Designing a minibinder against the cold shock protein CspA8

The starting design is an 86-residue minibinder set against CspA8, a cold shock family protein from Rhizobiaceae. All structures and binding effects described here are computed, and none has been measured.

Target sequence: MTTGTVKWFNSTKGFGFIAPDDGSADVFVHISAVERAGMNSIVEGQKLGFELERDNKSGKMSAGQLRAA

Starting design: SEELKKLIKMIKRLAEKMGINADGAEAYFEEALEHDEREAIEFMLATIEYIRRKARKAAEEGDEEAKEILKRLDRIEKRLKELLSQ

The binder meets the target with a loop and two helices. In the loop, G19 and N21 make backbone hydrogen bonds with target D26, while I20 rests against target F17 and D26. Helix 2 lies over target F28, H30 and K60. Helix 3 covers the aromatic strand residues W8, F15 and F17 of the target and forms salt bridges with target K13, E44 and D26. Below, residues belong to the binder unless assigned to the target.

1. The first design combines I20V and Y50E. I20 touches target F17 and D26, while Y50 lies against target K7, W8 and F17 and hydrogen bonds to target D26. The result is a large predicted loss relative to the start, with no reliable bound pose. Shortening one side chain and replacing a ring with a charge probably strips cover from the target's aromatic patch, though the two effects cannot be separated.

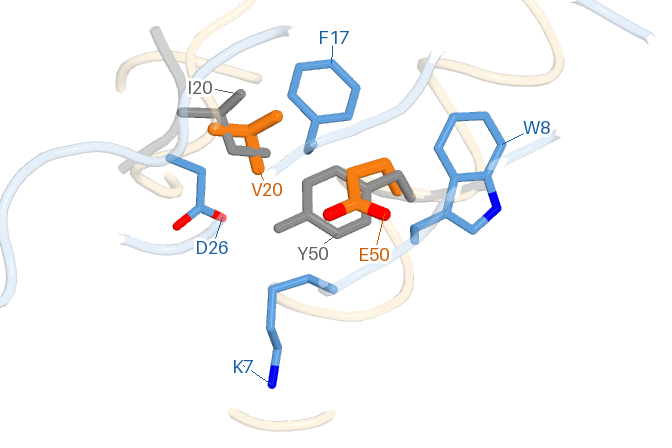
Y50E and I20V laid onto the earlier pose near target K7, W8, F17 and D26, with old side chains gray, new ones orange and target residues blue. Dashes in these pictures mark polar contacts in a single prediction; only those that persist from model to model count as bonds in the text.

2. G24N and R53K come together. G24, in helix 2, only grazes target F28, K60 and M61, and R53, in helix 3, forms a salt bridge with target E44. A predicted loss follows, and the binder cannot be placed with confidence. Asparagine may be too large or polar for the space, but this pair alone cannot show that.

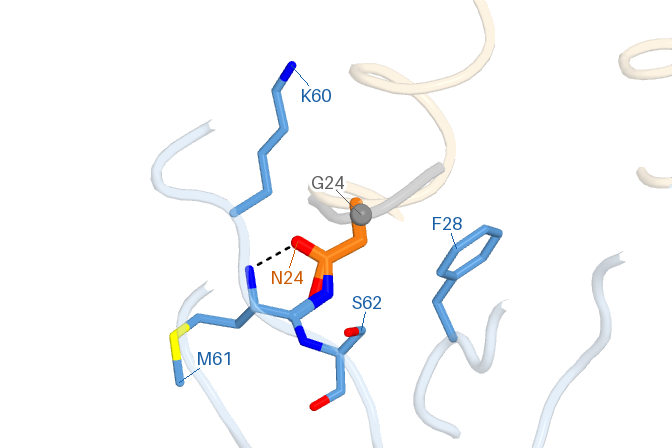
G24N beside target F28, K60, M61 and S62.

3. R53K now appears alone, again replacing the arginine paired with target E44. Predicted binding is about the same as at the start. Lysine keeps the salt bridge, so either positive side chain seems to serve, which points to G24N as the likely cause of the previous loss.

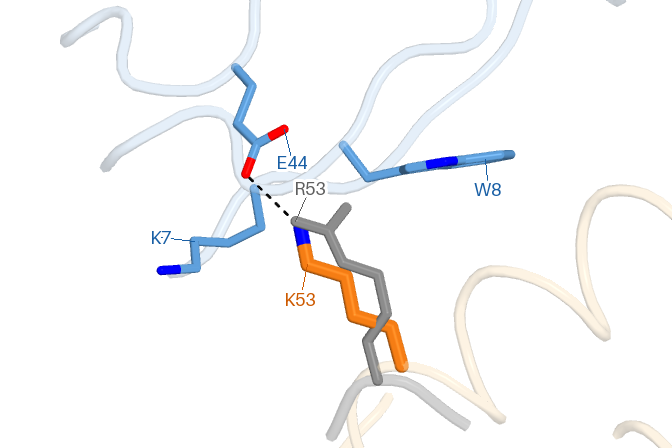
R53K with target K7, W8 and E44.

4. N21Q lengthens a loop residue whose backbone bonds to that of target D26. The prediction hardly moves. Glutamine keeps this bond, which needs no particular side chain, and reaches target M61, while A46 loses contact with target F15.

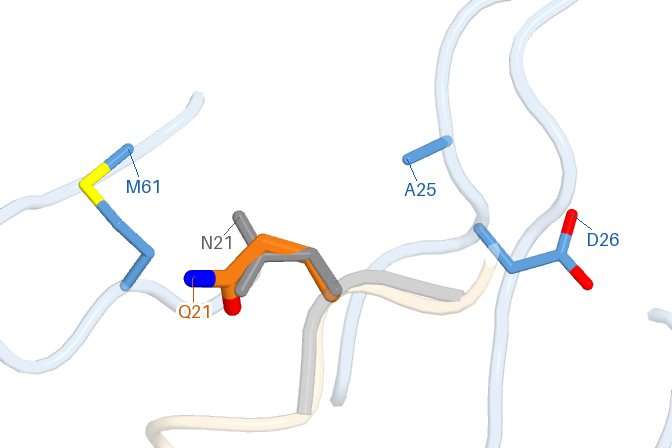
N21Q near target A25, D26 and M61.

5. I20L reshapes the side chain on target F17 and D26, and E42F replaces a glutamate that lies against target K13 and pairs with its charge. Together they give a predicted loss and no dependable pose. Either the altered branching or the removal of the salt bridge could be responsible.

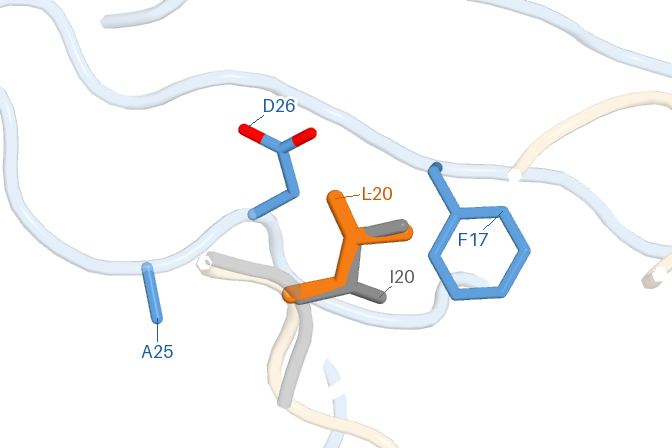
I20L laid onto the earlier pose, with target F17, A25 and D26.

6. F43E is paired with R53K. In helix 3, F43 touches target K13 and F15, and R53 bridges to target E44. This design comes out level with the start. Both new residues keep those contacts, although A46 slips off target F15. The ring at position 43 appears dispensable.

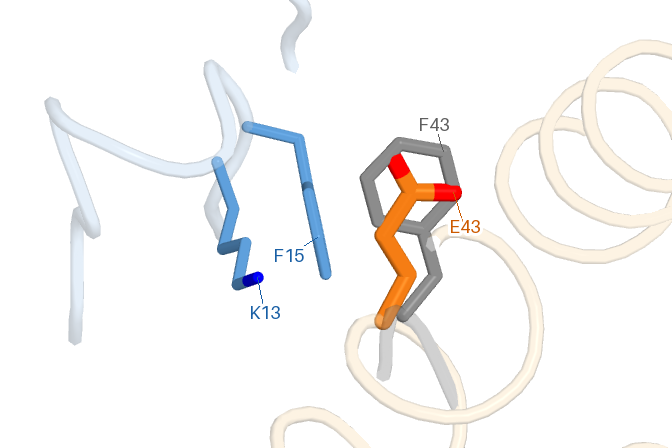
F43E beside target K13 and F15.

7. F43L puts leucine in place of the same phenylalanine on target K13 and F15. It brings a predicted gain and becomes the best design so far. Leucine touches both residues and may fit more easily than a ring while staying nonpolar. The contacts do not fully explain the gain: Y28 loses its hydrogen bond to target H30, and binder K12 approaches the like charge of target K60.

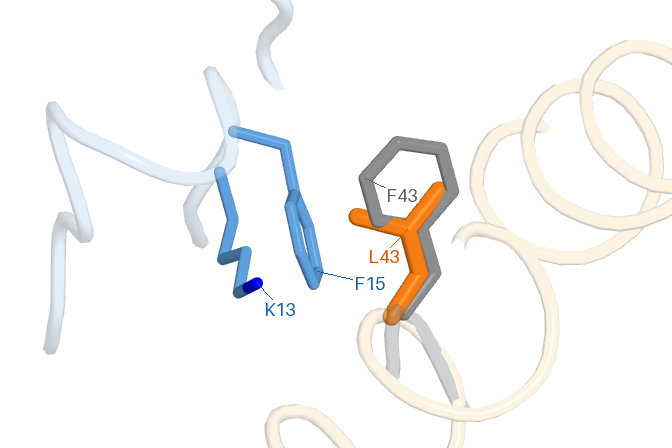
F43L beside target K13 and F15.

8. With L43 carried forward, E42Q neutralizes the glutamate paired with target K13. There is little predicted change, and E42 stays. A hydrogen bond to the same lysine replaces the salt bridge, suggesting that a neutral polar partner is enough here.

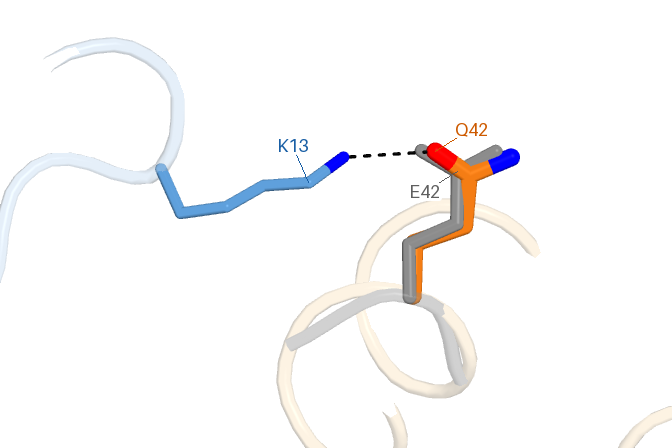
E42Q next to target K13.

9. A25R replaces a helix 2 alanine that sits against target F28. The predicted loss is large, and no convincing complex emerges. A methyl group lets a helix lie close to an aromatic surface, whereas a long, charged arginine probably cannot fit between them.

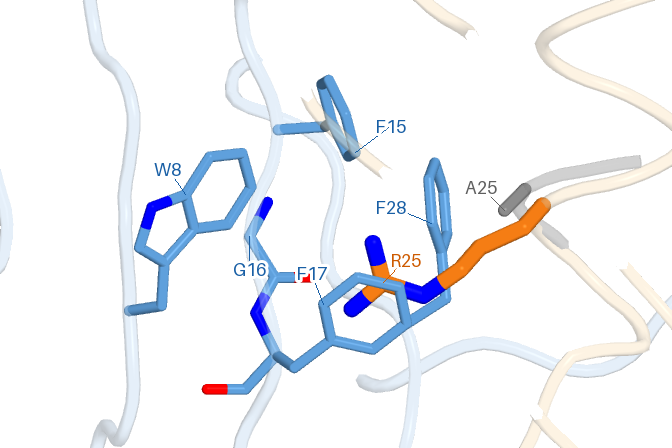
A25R laid onto the earlier pose, with target W8, F15, F17 and F28.

10. G19R adds a side chain to the loop glycine whose backbone bonds to target D26. The outcome is a predicted gain, so R19 joins L43. The original bond remains and another forms to the backbone of target G23, plausibly giving the loop a second anchor.

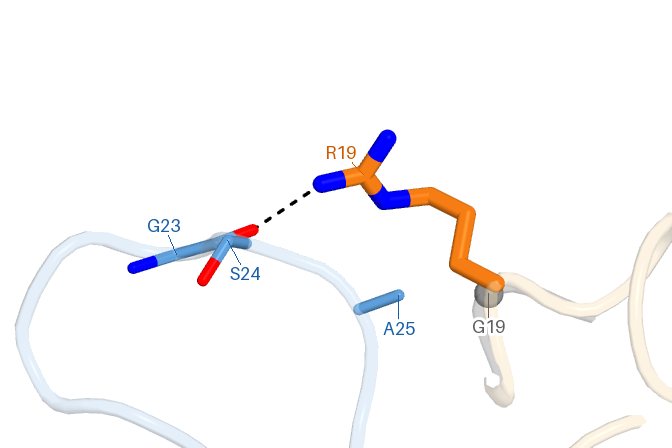
G19R alongside target G23, S24 and A25.

11. Y28W enlarges a helix 2 ring that, in the best design so far, contacts target F15, F28 and H30 and hydrogen bonds to the backbone of target K13. A large predicted loss results. Tryptophan retains only target F28 and H30, and A46 loses target W8. Tyrosine's shape and hydroxyl seem to matter, so one aromatic residue cannot be assumed to stand in for another.

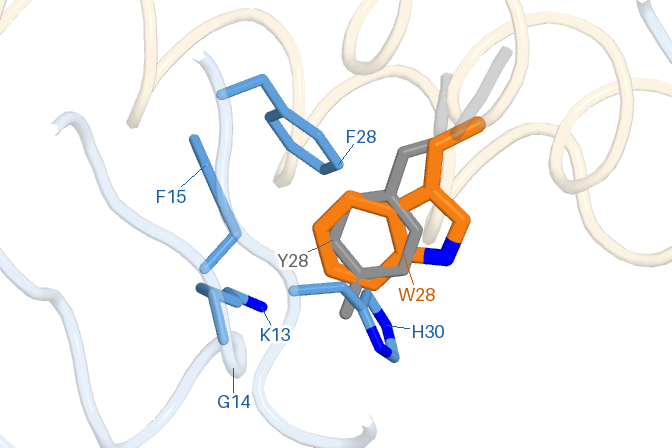
Y28W among target K13, F15, F28 and H30.

12. N21D is combined with R53K. N21 bonds to the backbone of target D26, while R53 pairs with target E44 and now also bonds to the backbone of target K7. The pair yields a predicted gain, and both are kept. All those contacts persist, leaving the gain unexplained. The neutral result for R53K alone hints at N21D as the cause, although that comparison uses an earlier design.

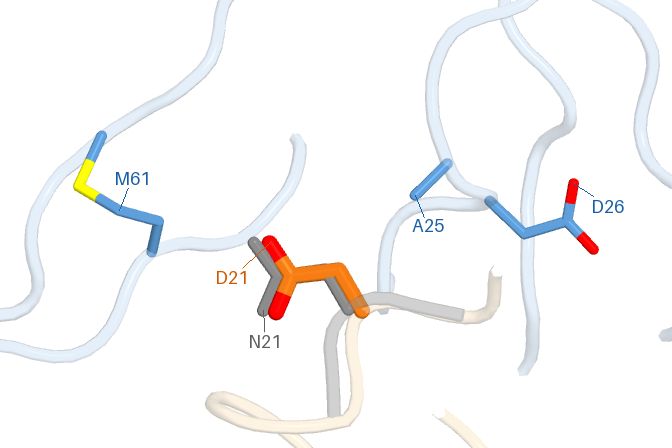
N21D near target A25, D26 and M61.

13. G24A adds a methyl group where glycine skims target F28, K60 and M61. Alongside it, Y50F removes the hydroxyl from a tyrosine that touches target K7, W8, F17 and D26 and hydrogen bonds to the last. This is a predicted gain, and both mutations go forward. A24 settles against target F28, and F50 keeps the packing without the hydrogen bond. Binder K12 is no longer close to target K60, but E26 loses a salt bridge to that lysine and T47 leaves target F17. Closer nonpolar packing may outweigh these costs, though neither mutation can be credited alone.

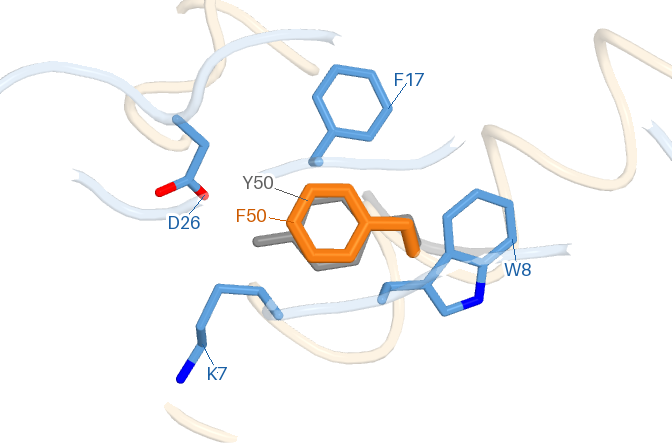
Y50F with target K7, W8, F17 and D26.

14. E31D shortens a helix 2 glutamate that touches target K57 and forms a salt bridge with it. Predicted binding is essentially unchanged, and E31 remains. Aspartate makes the same contacts, perhaps because the flexible lysine accommodates either length.

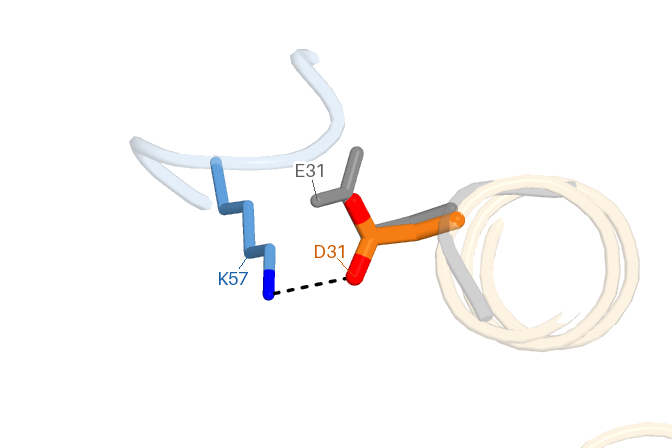
E31D next to target K57.

15. R19Y exchanges the arginine bonded to the backbones of target G23 and D26. The design roughly ties the best design so far, which keeps R19. Tyrosine preserves both bonds and also lies along target S24 and A25, so positive charge seems unnecessary here.

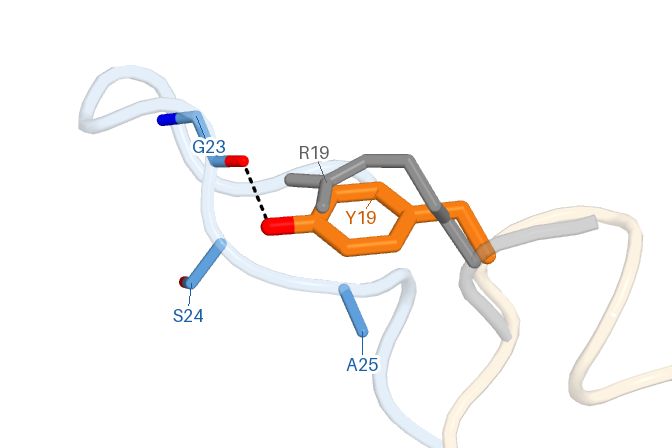
R19Y alongside target G23, S24 and A25.

16. T47F replaces a helix 3 threonine that now only brushes target W8 and F15. A predicted gain makes this the best design so far. Phenylalanine reaches target F15 and F17, while F29 gains contact with target F15 and A46 with target K13. The ring probably fills space over the aromatic patch that threonine leaves open.

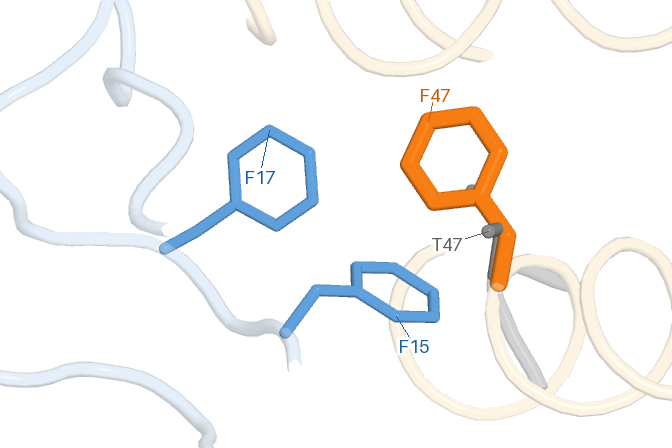
T47F with target F15 and F17.

17. I20L and F50I alter two residues that both touch target F17 and D26, with F50 also covering target K7 and W8. The design suffers a large predicted loss, and its pose is uncertain. Isoleucine may be a poor substitute for a flat ring, but I20L also appears in an earlier loss, so either mutation could contribute.

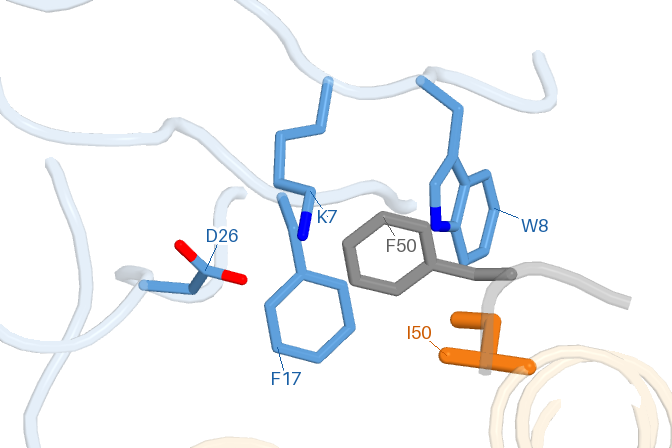
F50I with target K7, W8, F17 and D26.

18. R19L comes with E31S. R19 bonds to the backbones of target G23 and D26, whereas E31 by now has no stable target contact. The pair produces a large predicted loss. L19 makes no lasting contact, and S31 scarcely reaches target K60. A hydrogen bond from Y28 to target H30 and a salt bridge from E39 to target K13 also disappear. Release of the loop is a plausible cause, although neither mutation is tested alone.

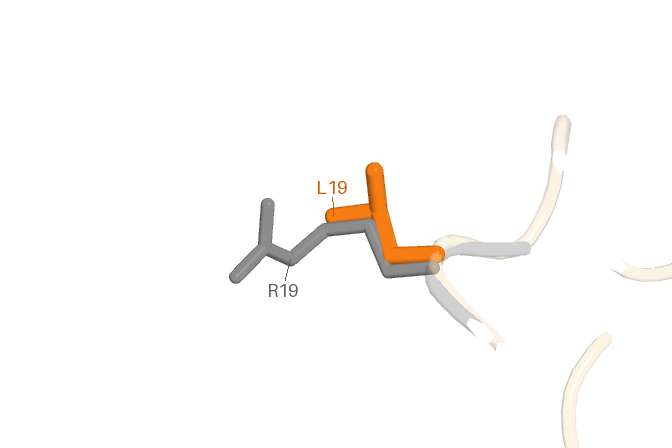
R19L with the old binder laid onto the new pose and no target residue near enough to be drawn.

The best design overall is design 16, carrying G19R, N21D, G24A, F43L, T47F, Y50F and R53K. It shows a large predicted gain over the start and has a confidently modelled interface.

Final design: SEELKKLIKMIKRLAEKMRIDADAAEAYFEEALEHDEREAIELMLAFIEFIRKKARKAAEEGDEEAKEILKRLDRIEKRLKELLSQ

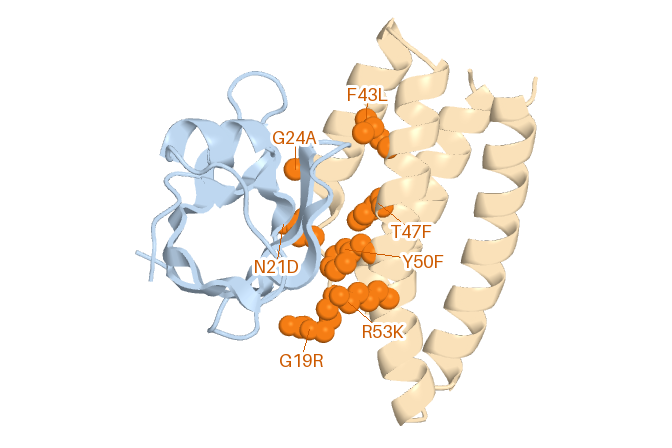
The final complex, with the target pale blue, the binder pale orange and side chains that differ from the start as orange spheres.

The predictions favor a binder that covers target W8, F15, F17 and F28 with nonpolar side chains sized to the available space. On helix 3, that means rings at 47 and 50, with L43 and A46 nearby. On helix 2, it means alanines at 24 and 25 against target F28, and tyrosine at 28 for both packing and hydrogen bonding. The favored loop has I20, D21 and arginine or tyrosine at 19, and holds the backbones of target G23 and D26.

Around this core, the predictions tolerate several polar partners: glutamate or glutamine at 42 for target K13, and lysine or arginine at 53 for target E44. They argue against larger polar residues at 24 and 25 and against tryptophan at 28. With less certainty, since these mutations come only in pairs, they also disfavor replacing I20, removing the ring at 50, and placing leucine at 19 or phenylalanine at 42.